Target, the (S)-ureidoglycine aminohydrolase cupin domain-containing protein from Chromatiaceae (possibly one domain of it): MSDLEIRCEHKPSPAKLDVMGVYDWPIWKKEPSTFSWRYDQTETCYVLRGRFRVTPEGGEPQAFGRGDLITFPAGLSCTWEIIEAVEKHYDFA

Binder, a nanobody, as it stands at the start: QVQLQESGGGLVQPGGSLRLSCAASGSTSSIWLMGWYRQPPGKQREWVATINDEGETYYADSVKGRFAISRDNAKNTVYLQMNDLKPEDTAVYYCNAIAEGSQSWGQGTQVTVSS

Backbone model:
């Protein structure tokens, strides 16, 4: 059974990011906005700039920003609120 | 809901060219990003190229200068022009769309570069 918890590591080491290959992942940009999202696959992402909140369905909002390495588990339904324009590397697996 | 259908794969000699197409249907007005990924034999899926709704393009280092992604909004179709193909480019190529609400994958098209 999948763990539906959002995991976050704040400001992981540059060496860890290089080993993971984060900078070879595609870039996603989004201006301030609110939208729903459902994860069919786990997303791992690294935030280059911006500020946003993600509220799991039935859960509490969590805030994220520059330097966060985040894992959104498959099966998660949520609402995204982009507060400051976001730019992030992302990988679905 | 967005559905994706790839086409244009095949067998080609090293140095040759192919153009892949990905036709999107369904809720296509909600698409923010479209792109191509590939899965080489025995390896994990890897990102190739992305084009966003403003027309900005991004490429993996391994394909820069050889591949070009483009979009025809009238046909809701994204293309991947692959030039100077190498054996290392052999893979199943998948189209991906990121739209409001979720992402979508196509079923893939095989590209084989073989002498």
């Amino acid at each position: 059974m999948s763990d539906l918890e959002i995991r976050c590591e704040h400001k992981p080491s540059p060496a860890k990011l290089d080993v993971m290959g984060v900078y070879d992942w595609p870039i996603w940009k989004k201006e301030p906005s609110t939208f729903s999202w459902r994860y069919d696959q786990t997303e791992t992402c690294y935030v280059l700039r911006g500020r946003f909140r993600v509220t799991p369905e039935g859960g509490e909002p969590q805030a994220f920003g520059r330097g966060d390495l985040i894992t959104f588990p498959a099966g998660l339904s949520c609402t995204w609120e982009i507060i400051e324009a976001v730019e992030k590397h992302y990988d679905f697996a | 809901q967005v559905q994706l259908q790839e086409s244009g794969g095949g067998l080609v000699q090293p140095g040759g060219s192919l153009r892949l197409s990905c036709a999107a249907s369904g809720s296509t007005s909600s698409i923010w990003l479209m792109g191509w990924y590939r899965q080489p034999p025995g390896k994990q899926r890897e990102w190739v190229a992305t084009i966003n709704d403003e027309g900005e393009t991004y490429y993996a280092d391994s394909v820069k200068g050889r591949f070009a992604i483009s979009r025809d909004n009238a046909k809701n179709t994204v293309y991947l022009q692959m030039n100077d193909l190498k054996p290392e480019d052999t893979a199943v190529y998948y189209c991906n769309a990121i739209a409001e609400g979720s992402q979508s994958w196509g079923q893939g098209t095989q590209v084989t570069v073989s002498s």

The site lies mostly on target strands: Ile27 to Lys30, Phe35 to Arg38, and His89, Tyr90 and Phe92. A short helical stretch (Tyr23, Asp24) and loop residues Trp25, Pro26, Glu31 and Gln41 complete it. It is rich in aromatic rings and carries positive charge at Lys29, Lys30 and Arg38.

The starting binder meets it with all three CDR loops and some framework. Residues are numbered sequentially along each chain. Every structure and every binding outcome here is computed, not measured: plausible, but only a prediction. At each step, guess before reading the result.

## Step 1: Trp32, Glu56 and Gly101

Is the variant with Trp32 to Met, Glu56 to Gln and Gly101 to Ser a stronger or weaker binder than the working design, which for now is the starting binder?

Result: Weaker, by prediction. In the working design, Trp32 in CDR1 stacks against the target's Trp28, Lys30, Phe35 and Trp37. Glu56 in CDR2 forms a salt bridge with target Lys29, and the backbone of Gly101 in CDR3 hydrogen-bonds to the backbones of target Ser36 and Arg38. The variant has no reliably modelled position on the target, so its new contacts can't be read. Gln56 is neutral and can't keep the salt bridge, which may contribute, but the three replacements can't be separated. The working design stays as it is.

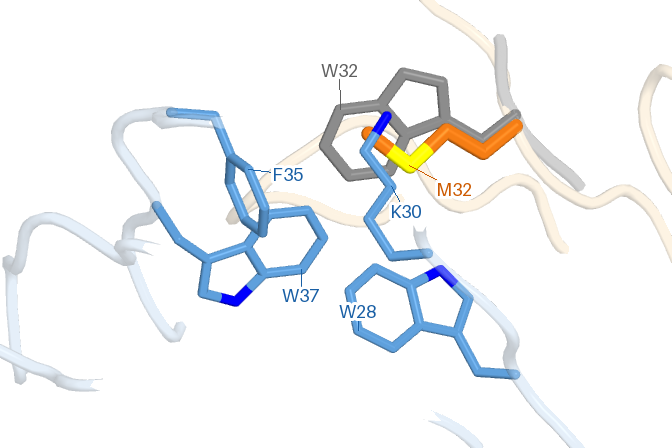
Trp32 to Met, with the old side chain in gray, the new one in orange and target residues Trp28, Lys30, Phe35 and Trp37 in blue, laid onto the earlier pose. Only one of the repeated predictions is pictured each time, with dashes for its possible hydrogen bonds; the text goes by what most predictions agree on, which may be fewer bonds.

## Step 2: Thr50, Gly101 and Ser102

Any binding penalty from Thr50 to Ile, Gly101 to Leu and Ser102 to Ile?

Result: Yes, a predicted penalty. Thr50 in CDR2 only grazes target Pro26, and Ser102 in CDR3 has light contact with target Trp37 and Arg38. Gly101 holds the backbone hydrogen bonds to Ser36 and Arg38. The model doesn't settle on a trustworthy placement for the variant, so the fate of these contacts is unknown. One possible reason is that Leu101 and Ile102 add bulk where the loop runs close to the target. None of the three is kept.

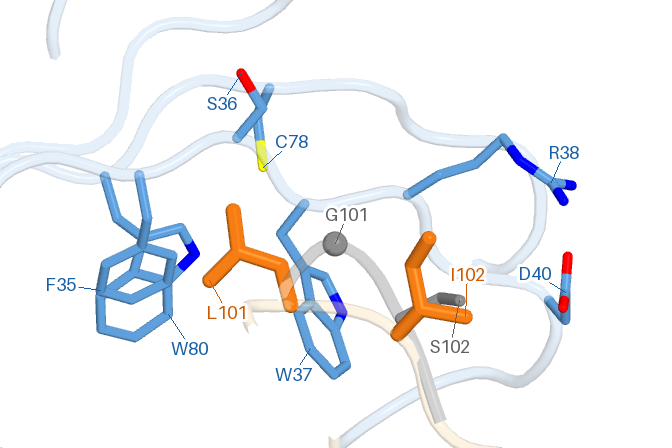
Gly101 to Leu and Ser102 to Ile, laid onto the earlier pose, near target residues Ser36, Trp37, Arg38 and Asp40.

## Step 3: Leu33

Is Leu33 to Gln something I'd regret ordering, binding-wise?

Result: No; it is predicted to improve binding by a wide margin. Leu33, in CDR1, packs against target Tyr90 and does nothing else of note. Gln33 hydrogen-bonds through its side chain to the backbone of target Ile27, and also to Tyr90. The likely reason is polarity: Gln can form hydrogen bonds that Leu cannot. As this is the only replacement, the predicted gain belongs to it. Gln33 joins the working design.

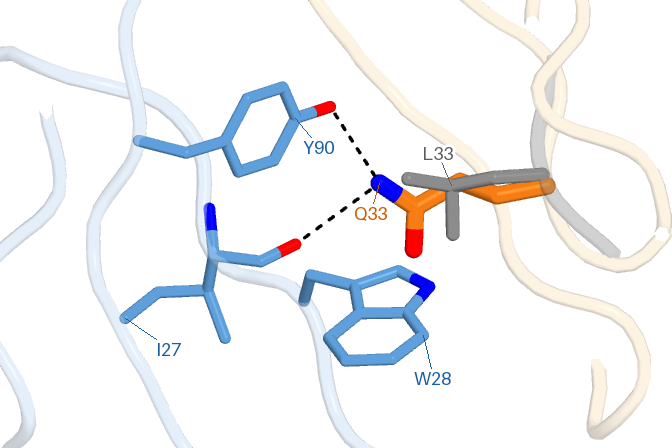
Leu33 to Gln, near target residues Ile27, Trp28 and Tyr90.

## Step 4: Trp32, Asn52 and Ser102

Is the variant with Trp32 to Asn, Asn52 to Asp and Ser102 to Gly a stronger or weaker binder than the working design?

Result: Weaker, the model predicts. Trp32 gives up its broad packing on target Trp28, Lys30, Phe35 and Trp37. Asn32 offers hydrogen bonds instead, to Trp28 and to the backbone of Lys29. Asp52, in CDR2, makes only slight contact with Lys29, where Asn52 had no steady partner. Gly102 still brushes Trp37 and Arg38 but no longer Asp40. Elsewhere, binder Glu100 gains a salt bridge with target Lys30. The lost aromatic packing may cost more than the new bonds return in this setting, though the replacements came together. The working design keeps Trp32, Asn52 and Ser102.

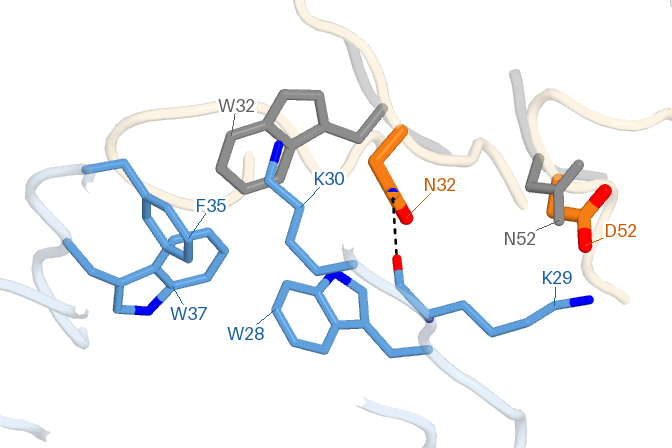
Trp32 to Asn and Asn52 to Asp, near target residues Trp28, Lys29, Lys30, Phe35 and Trp37.

## Step 5: Glu56, Ile98 and Ser102

Any binding penalty from Glu56 to Asp, Ile98 to Leu and Ser102 to Gly?

Result: None; it's a predicted bonus, and a plain one. Asp56 is one carbon shorter than Glu56 but keeps the negative charge, and with it the salt bridge to target Lys29. In CDR3, Leu98 packs on target Trp37 and Tyr90 just as Ile98 did. Gly102 keeps its light touch on Trp37 and Arg38 and drops the one on Asp40. So the contacts barely change and don't explain the gain, nor do they show which replacement brings it. All three are carried forward.

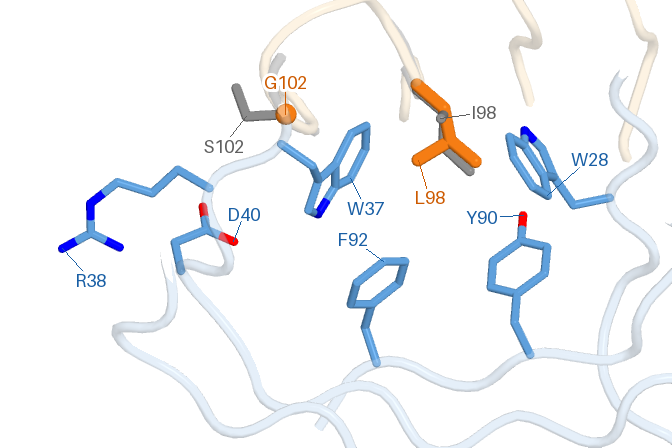
Ile98 to Leu and Ser102 to Gly, near target residues Trp37, Arg38, Asp40 and Tyr90.

## Step 6: Gln33, Glu54 and Leu98

Is the trio Gln33 to Tyr, Glu54 to Thr and Leu98 to Pro something I'd regret ordering, binding-wise?

Result: Probably; predicted binding gets far worse. Gln33 has been bonding to target Tyr90 and the backbone of Ile27 while packing on Trp28. Leu98 has been packing on Trp37 and Tyr90. Glu54, in CDR2, sits near target Glu31, a like charge, so Thr54 might even look attractive on paper. With the three together, the modelled complex is too uncertain to read. Pro98 is a suspect because proline restricts the backbone of a loop, but this step can't isolate it. The working design is unchanged.

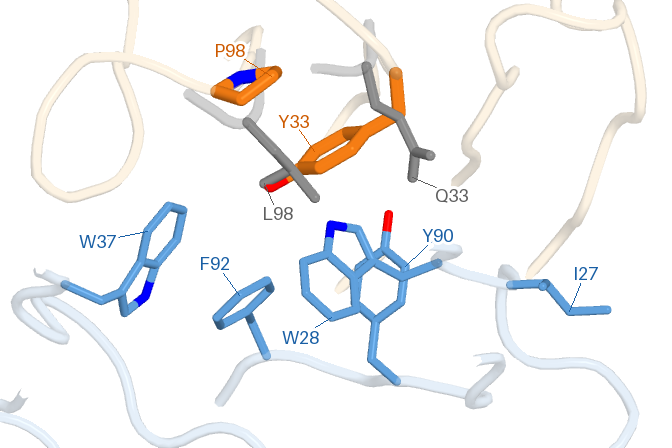
Gln33 to Tyr and Leu98 to Pro, near target residues Ile27, Trp28, Trp37 and Tyr90.

## Step 7: Trp32, Tyr58 and Gln103

Is the variant with Trp32 to Asn, Tyr58 to Arg and Gln103 to Ala a stronger or weaker binder than the working design?

Result: Stronger, by a plain predicted margin. Asn32 again trades aromatic packing for hydrogen bonds to target Trp28 and the backbone of Lys29. Arg58, in CDR2, still packs on Ile27 as Tyr58 did, and its side chain adds a hydrogen bond to the backbone of Trp25. Ala103, in CDR3, keeps only a faint contact with Trp37 and Phe92, losing Gln103's packing there and its hydrogen bond to Gln41.

Other binder residues shift too: Arg45 now bonds to Gln41, Tyr37 packs on Phe92, and Leu98 reaches Trp28, while Trp47 leaves Asp24. The added polar contacts plausibly help, but no single replacement can claim the gain. Asn32 also featured in step 4, in different company and with a different result, so its value seems to depend on context. All three replacements are carried forward.

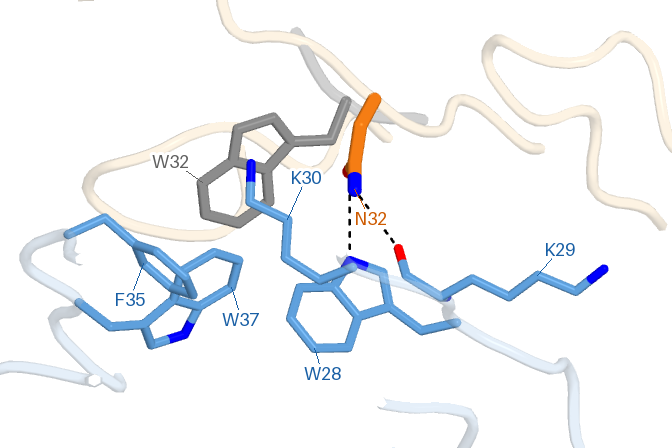
Trp32 to Asn, near target residues Trp28, Lys29, Lys30, Phe35 and Trp37.

## Step 8: Ala99

Any binding penalty from Ala99 to Val?

Result: Yes, a large predicted penalty. Ala99 sits in CDR3 and only skims target Trp37; Val99 does the same. Two contacts even appear elsewhere, binder Trp47 on target Asp24 and Leu98 on Phe92. The contacts therefore don't explain the loss. Val is bulkier than Ala, and the loop may not tolerate that, but this is a guess. Ala99 stays.

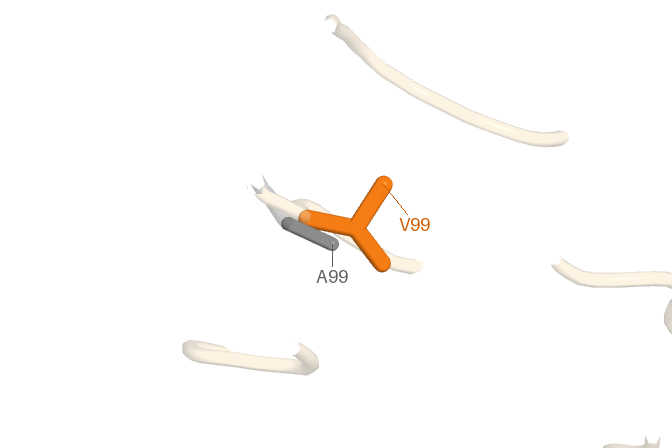
Ala99 to Val, with no target residue close enough to be drawn.

## Step 9: Gly101

Is Gly101 to His something I'd regret ordering, binding-wise?

Result: Probably; binding is predicted to be far worse. His101 keeps the backbone hydrogen bonds to target Ser36 and Arg38 and even adds another bond to Ser36. Yet two contacts vanish elsewhere: binder Tyr37 on target Phe92, and Glu100 on Phe35. A likely reason is size, since His puts a ring where Gly has no side chain, and its neighbors may have to shift. The working design keeps Gly101.

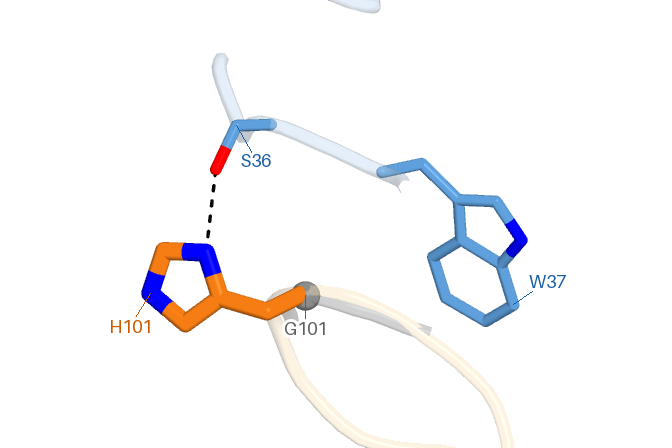
Gly101 to His, near target residues Ser36 and Trp37.

## Step 10: Asn32, Asn52 and Ala103

Is the variant with Asn32 to Asp, Asn52 to Phe and Ala103 to Gly a stronger or weaker binder than the working design?

Result: Weaker, and by a large predicted margin. Asn32 supplies hydrogen bonds to target Trp28 and the backbone of Lys29. Asn52 and Ala103 contribute only light contact, the first with Lys29, the second with Trp37 and Phe92. The variant's placement can't be trusted, so there are no new contacts to compare and no clear culprit. Phe52 is the biggest change in size and polarity, but that alone proves nothing. All three original residues remain.

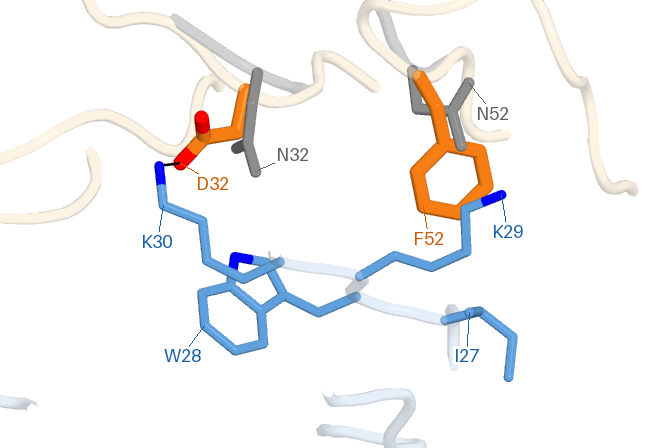
Asn32 to Asp and Asn52 to Phe, near target residues Ile27, Trp28, Lys29 and Lys30.

## Step 11: Gln33, Arg58 and Gly101

Any binding penalty from Gln33 to Ile, Arg58 to Val and Gly101 to Ile?

Result: Yes, a predicted penalty, and a large one. Gln33 bonds to target Tyr90 and the backbone of Ile27, while Arg58 bonds to the backbone of Trp25 and packs on Ile27. Ile33 and Val58 have nonpolar side chains that can't form such hydrogen bonds, which likely hurts. Ile101 also adds bulk at the glycine. The model gives no dependable pose, so the shares can't be divided. The working design holds.

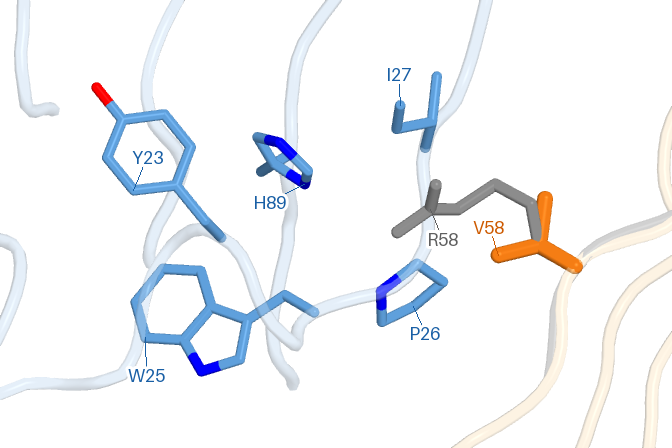
Arg58 to Val, laid onto the earlier pose, near target residues Tyr23, Trp25, Pro26, Ile27 and His89.

## Step 12: Gly102

Is Gly102 to Gln something I'd regret ordering, binding-wise?

Result: Probably; the prediction is far worse binding. Gly102 lightly touches target Ser36, Trp37 and Arg38. Gln102 gains a hydrogen bond to Arg38, which sounds like progress. Meanwhile Asn32 loses its hydrogen bonds to Trp28 and the Lys29 backbone, and Leu98 comes off Trp37, though it picks up Phe92. The larger side chain probably disturbs the fit around it, costing more than its own bond brings. Gly102 stays.

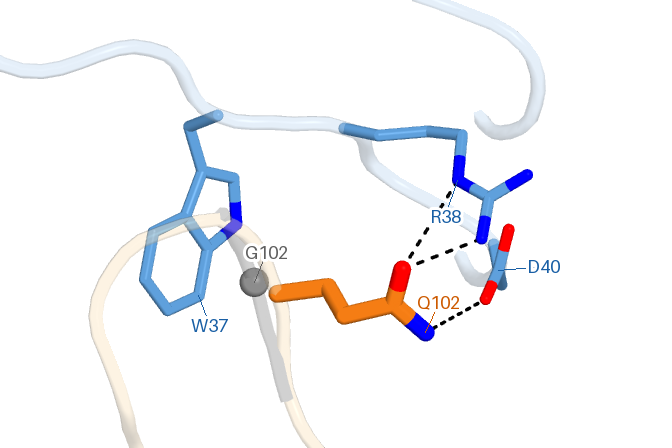
Gly102 to Gln, near target residues Trp37, Arg38 and Asp40.

## Step 13: Gly101

Is the Gly101 to Lys variant a stronger or weaker binder than the working design?

Result: Weaker, with a large predicted drop. Lys101 keeps the backbone hydrogen bond with target Arg38 but loses the one with Ser36. Leu98 gains packing on Phe92, which doesn't rescue the prediction. As with His101, bulk at this glycine is the likely problem. The working design goes on with Gly101.

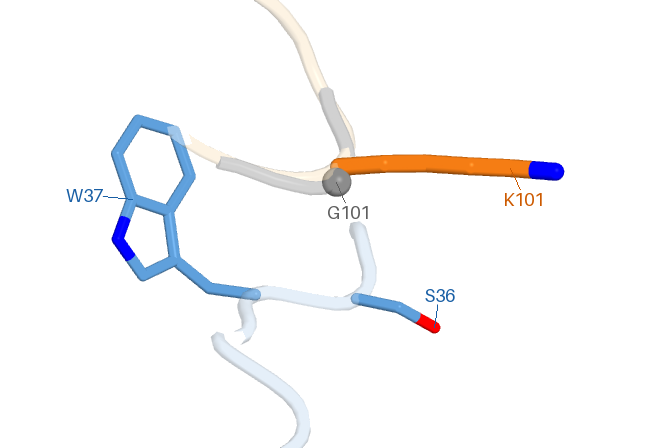
Gly101 to Lys, near target residues Ser36 and Trp37.

## Step 14: Asn32

Any binding penalty from Asn32 to Lys?

Result: Yes, a large one, according to the model. Asn32's hydrogen bonds to target Trp28 and the Lys29 backbone disappear, and Lys32 ends up near target Lys30. Two positive charges repel, which likely adds to the loss. Binder Tyr37 and Glu100 also drop their packing on Phe92 and Phe35, while Trp47 and Leu98 pick up Asp24 and Phe92. Asn32 is retained.

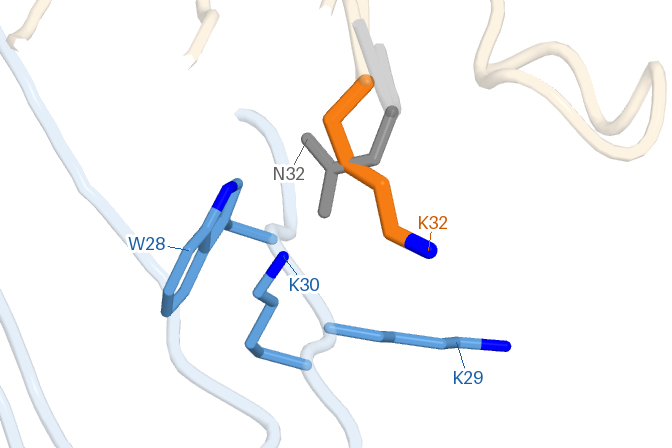
Asn32 to Lys, near target residues Trp28, Lys29 and Lys30.

## Step 15: Leu98, Gly102 and Ala103

Is the set Leu98 to Val, Gly102 to Glu and Ala103 to Val something I'd regret ordering, binding-wise?

Result: Probably; binding is predicted to get far worse. Two of the newcomers look good locally: Glu102 forms a salt bridge with target Arg38, and Val103 packs on Trp37 and Phe92. But Val98, shorter than Leu98, barely reaches Trp28, Trp37 and Tyr90. Asn32 loses its bond to the Lys29 backbone, and binder Tyr37 and Trp105 both leave Phe92. The weaker packing at 98 may matter, though the set can't be untangled. Nothing is carried forward.

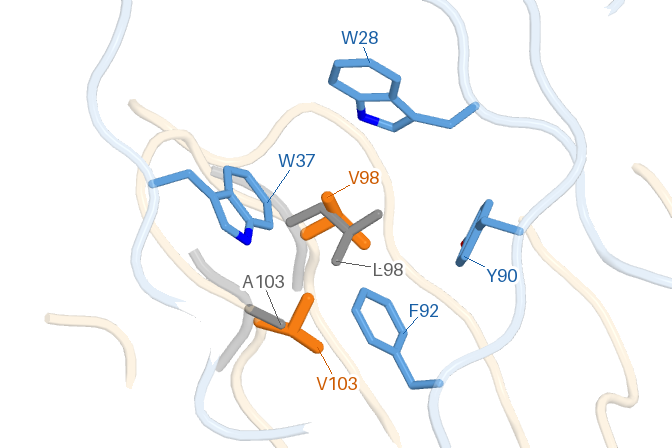
Leu98 to Val and Ala103 to Val, near target residues Trp28, Trp37, Tyr90 and Phe92.

## Step 16: Arg58, Gly101 and Ala103

Is the variant with Arg58 to Val, Gly101 to Gln and Ala103 to Asn a stronger or weaker binder than the working design?

Result: Weaker, and far weaker by prediction. Val58 can't replace the hydrogen bond from Arg58's side chain to the backbone of target Trp25. Gln101 puts a long side chain at the glycine that bonds with Ser36 and Arg38. Asn103 is a polar stand-in for Ala103, which only grazes Trp37 and Phe92. The lost Arg58 bond is a reasonable suspect, but the variant's position is too poorly defined to confirm it. The working design is untouched.

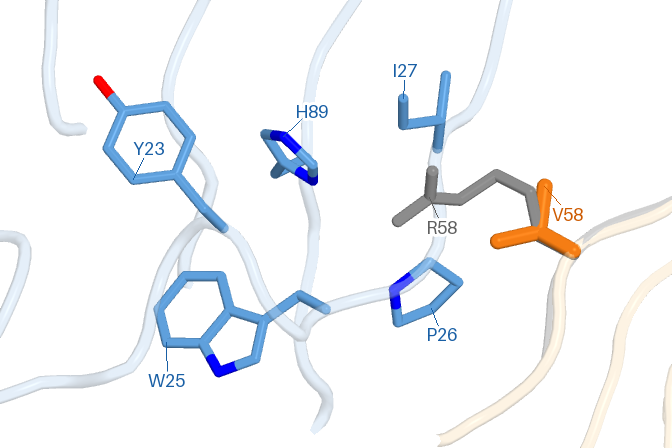
Arg58 to Val, laid onto the earlier pose, near target residues Tyr23, Trp25, Pro26, Ile27 and His89.

## Step 17: Leu98

Any binding penalty from Leu98 to Pro?

Result: Yes, a large predicted penalty. Leu98 packs on target Trp28, Trp37 and Tyr90. With Pro98, the model finds no placement worth reading. Proline is smaller and more rigid than leucine, so it probably serves this spot poorly. Here it acts alone, so Pro98 is enough to cause a large predicted loss, and it may well have contributed in step 6. Leu98 remains.

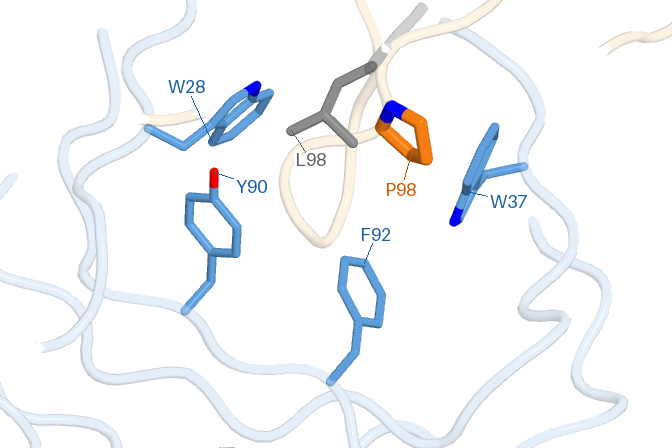
Leu98 to Pro, near target residues Trp28, Trp37, Tyr90 and Phe92.

## Step 18: Asp56, Gly102 and Ala103

Is the combination Asp56 to Gly, Gly102 to Val and Ala103 to Ile something I'd regret ordering, binding-wise?

Result: Probably; predicted binding is far worse. Asp56 holds the salt bridge with target Lys29, and Gly56 has no charge to hold it with. Val102 and Ile103 both add bulk where Gly102 and Ala103 make only light contact with the target. The lost charge pair is a likely contributor, but the uncertain pose leaves the three inseparable. The working design stands.

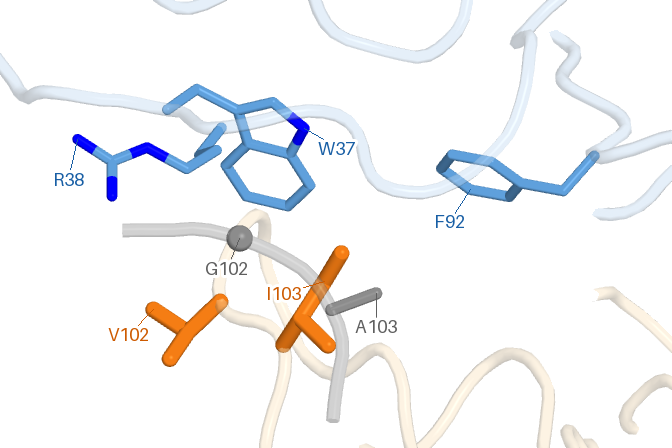
Gly102 to Val and Ala103 to Ile, near target residues Trp37, Arg38 and Phe92.

## The design that comes out ahead

The best design is the one reached at step 7, with Asn32, Gln33, Asp56, Arg58, Leu98, Gly102 and Ala103. It is predicted to bind far better than the start, and its modelled interface is confident.

Final binder: QVQLQESGGGLVQPGGSLRLSCAASGSTSSINQMGWYRQPPGKQREWVATINDEGDTRYADSVKGRFAISRDNAKNTVYLQMNDLKPEDTAVYYCNALAEGGASWGQGTQVTVSS

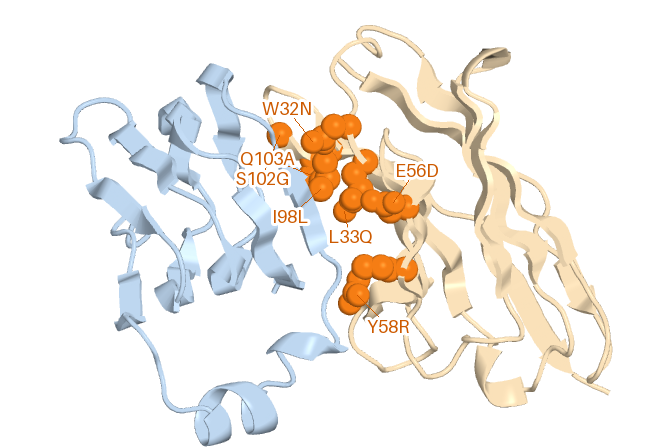
The whole final complex, with the target in pale blue, the binder in pale orange and the side chains that differ from the start as orange spheres.

## What this target wants from a binder

The predictions favor polar side chains in CDR1. Gln33 has the clearest support, since it was tested alone; it reaches target Tyr90 and the Ile27 backbone. Asn32 suits the final design, but its benefit depends on its companions. Lys32 is best avoided, so close to target Lys30.

In CDR2, the predictions favor an acid at 56 to pair with target Lys29, and Arg58 to reach the Trp25 backbone while packing on Ile27. Both lessons rest on combined replacements, so hold them loosely.

In CDR3, position 98 seems to want a flexible, greasy side chain to pack among Trp28, Trp37 and Tyr90. Leu fits, Pro is predicted to do great harm even alone, and Val is doubtful. Keep 101 as Gly: every larger residue tried there fared worse, His and Lys on their own. Keep 102 as Gly and 99 as Ala too, since Gln102 and Val99 were each costly alone. Small Ala103 is a sensible default, but its alternatives were only tested in company.

The broadest lesson is that a new contact is not a predicted gain in itself. His101 and Gln102 each add a hydrogen bond, yet both are predicted to weaken binding badly. Check what the neighbors lose before counting what the new side chain wins.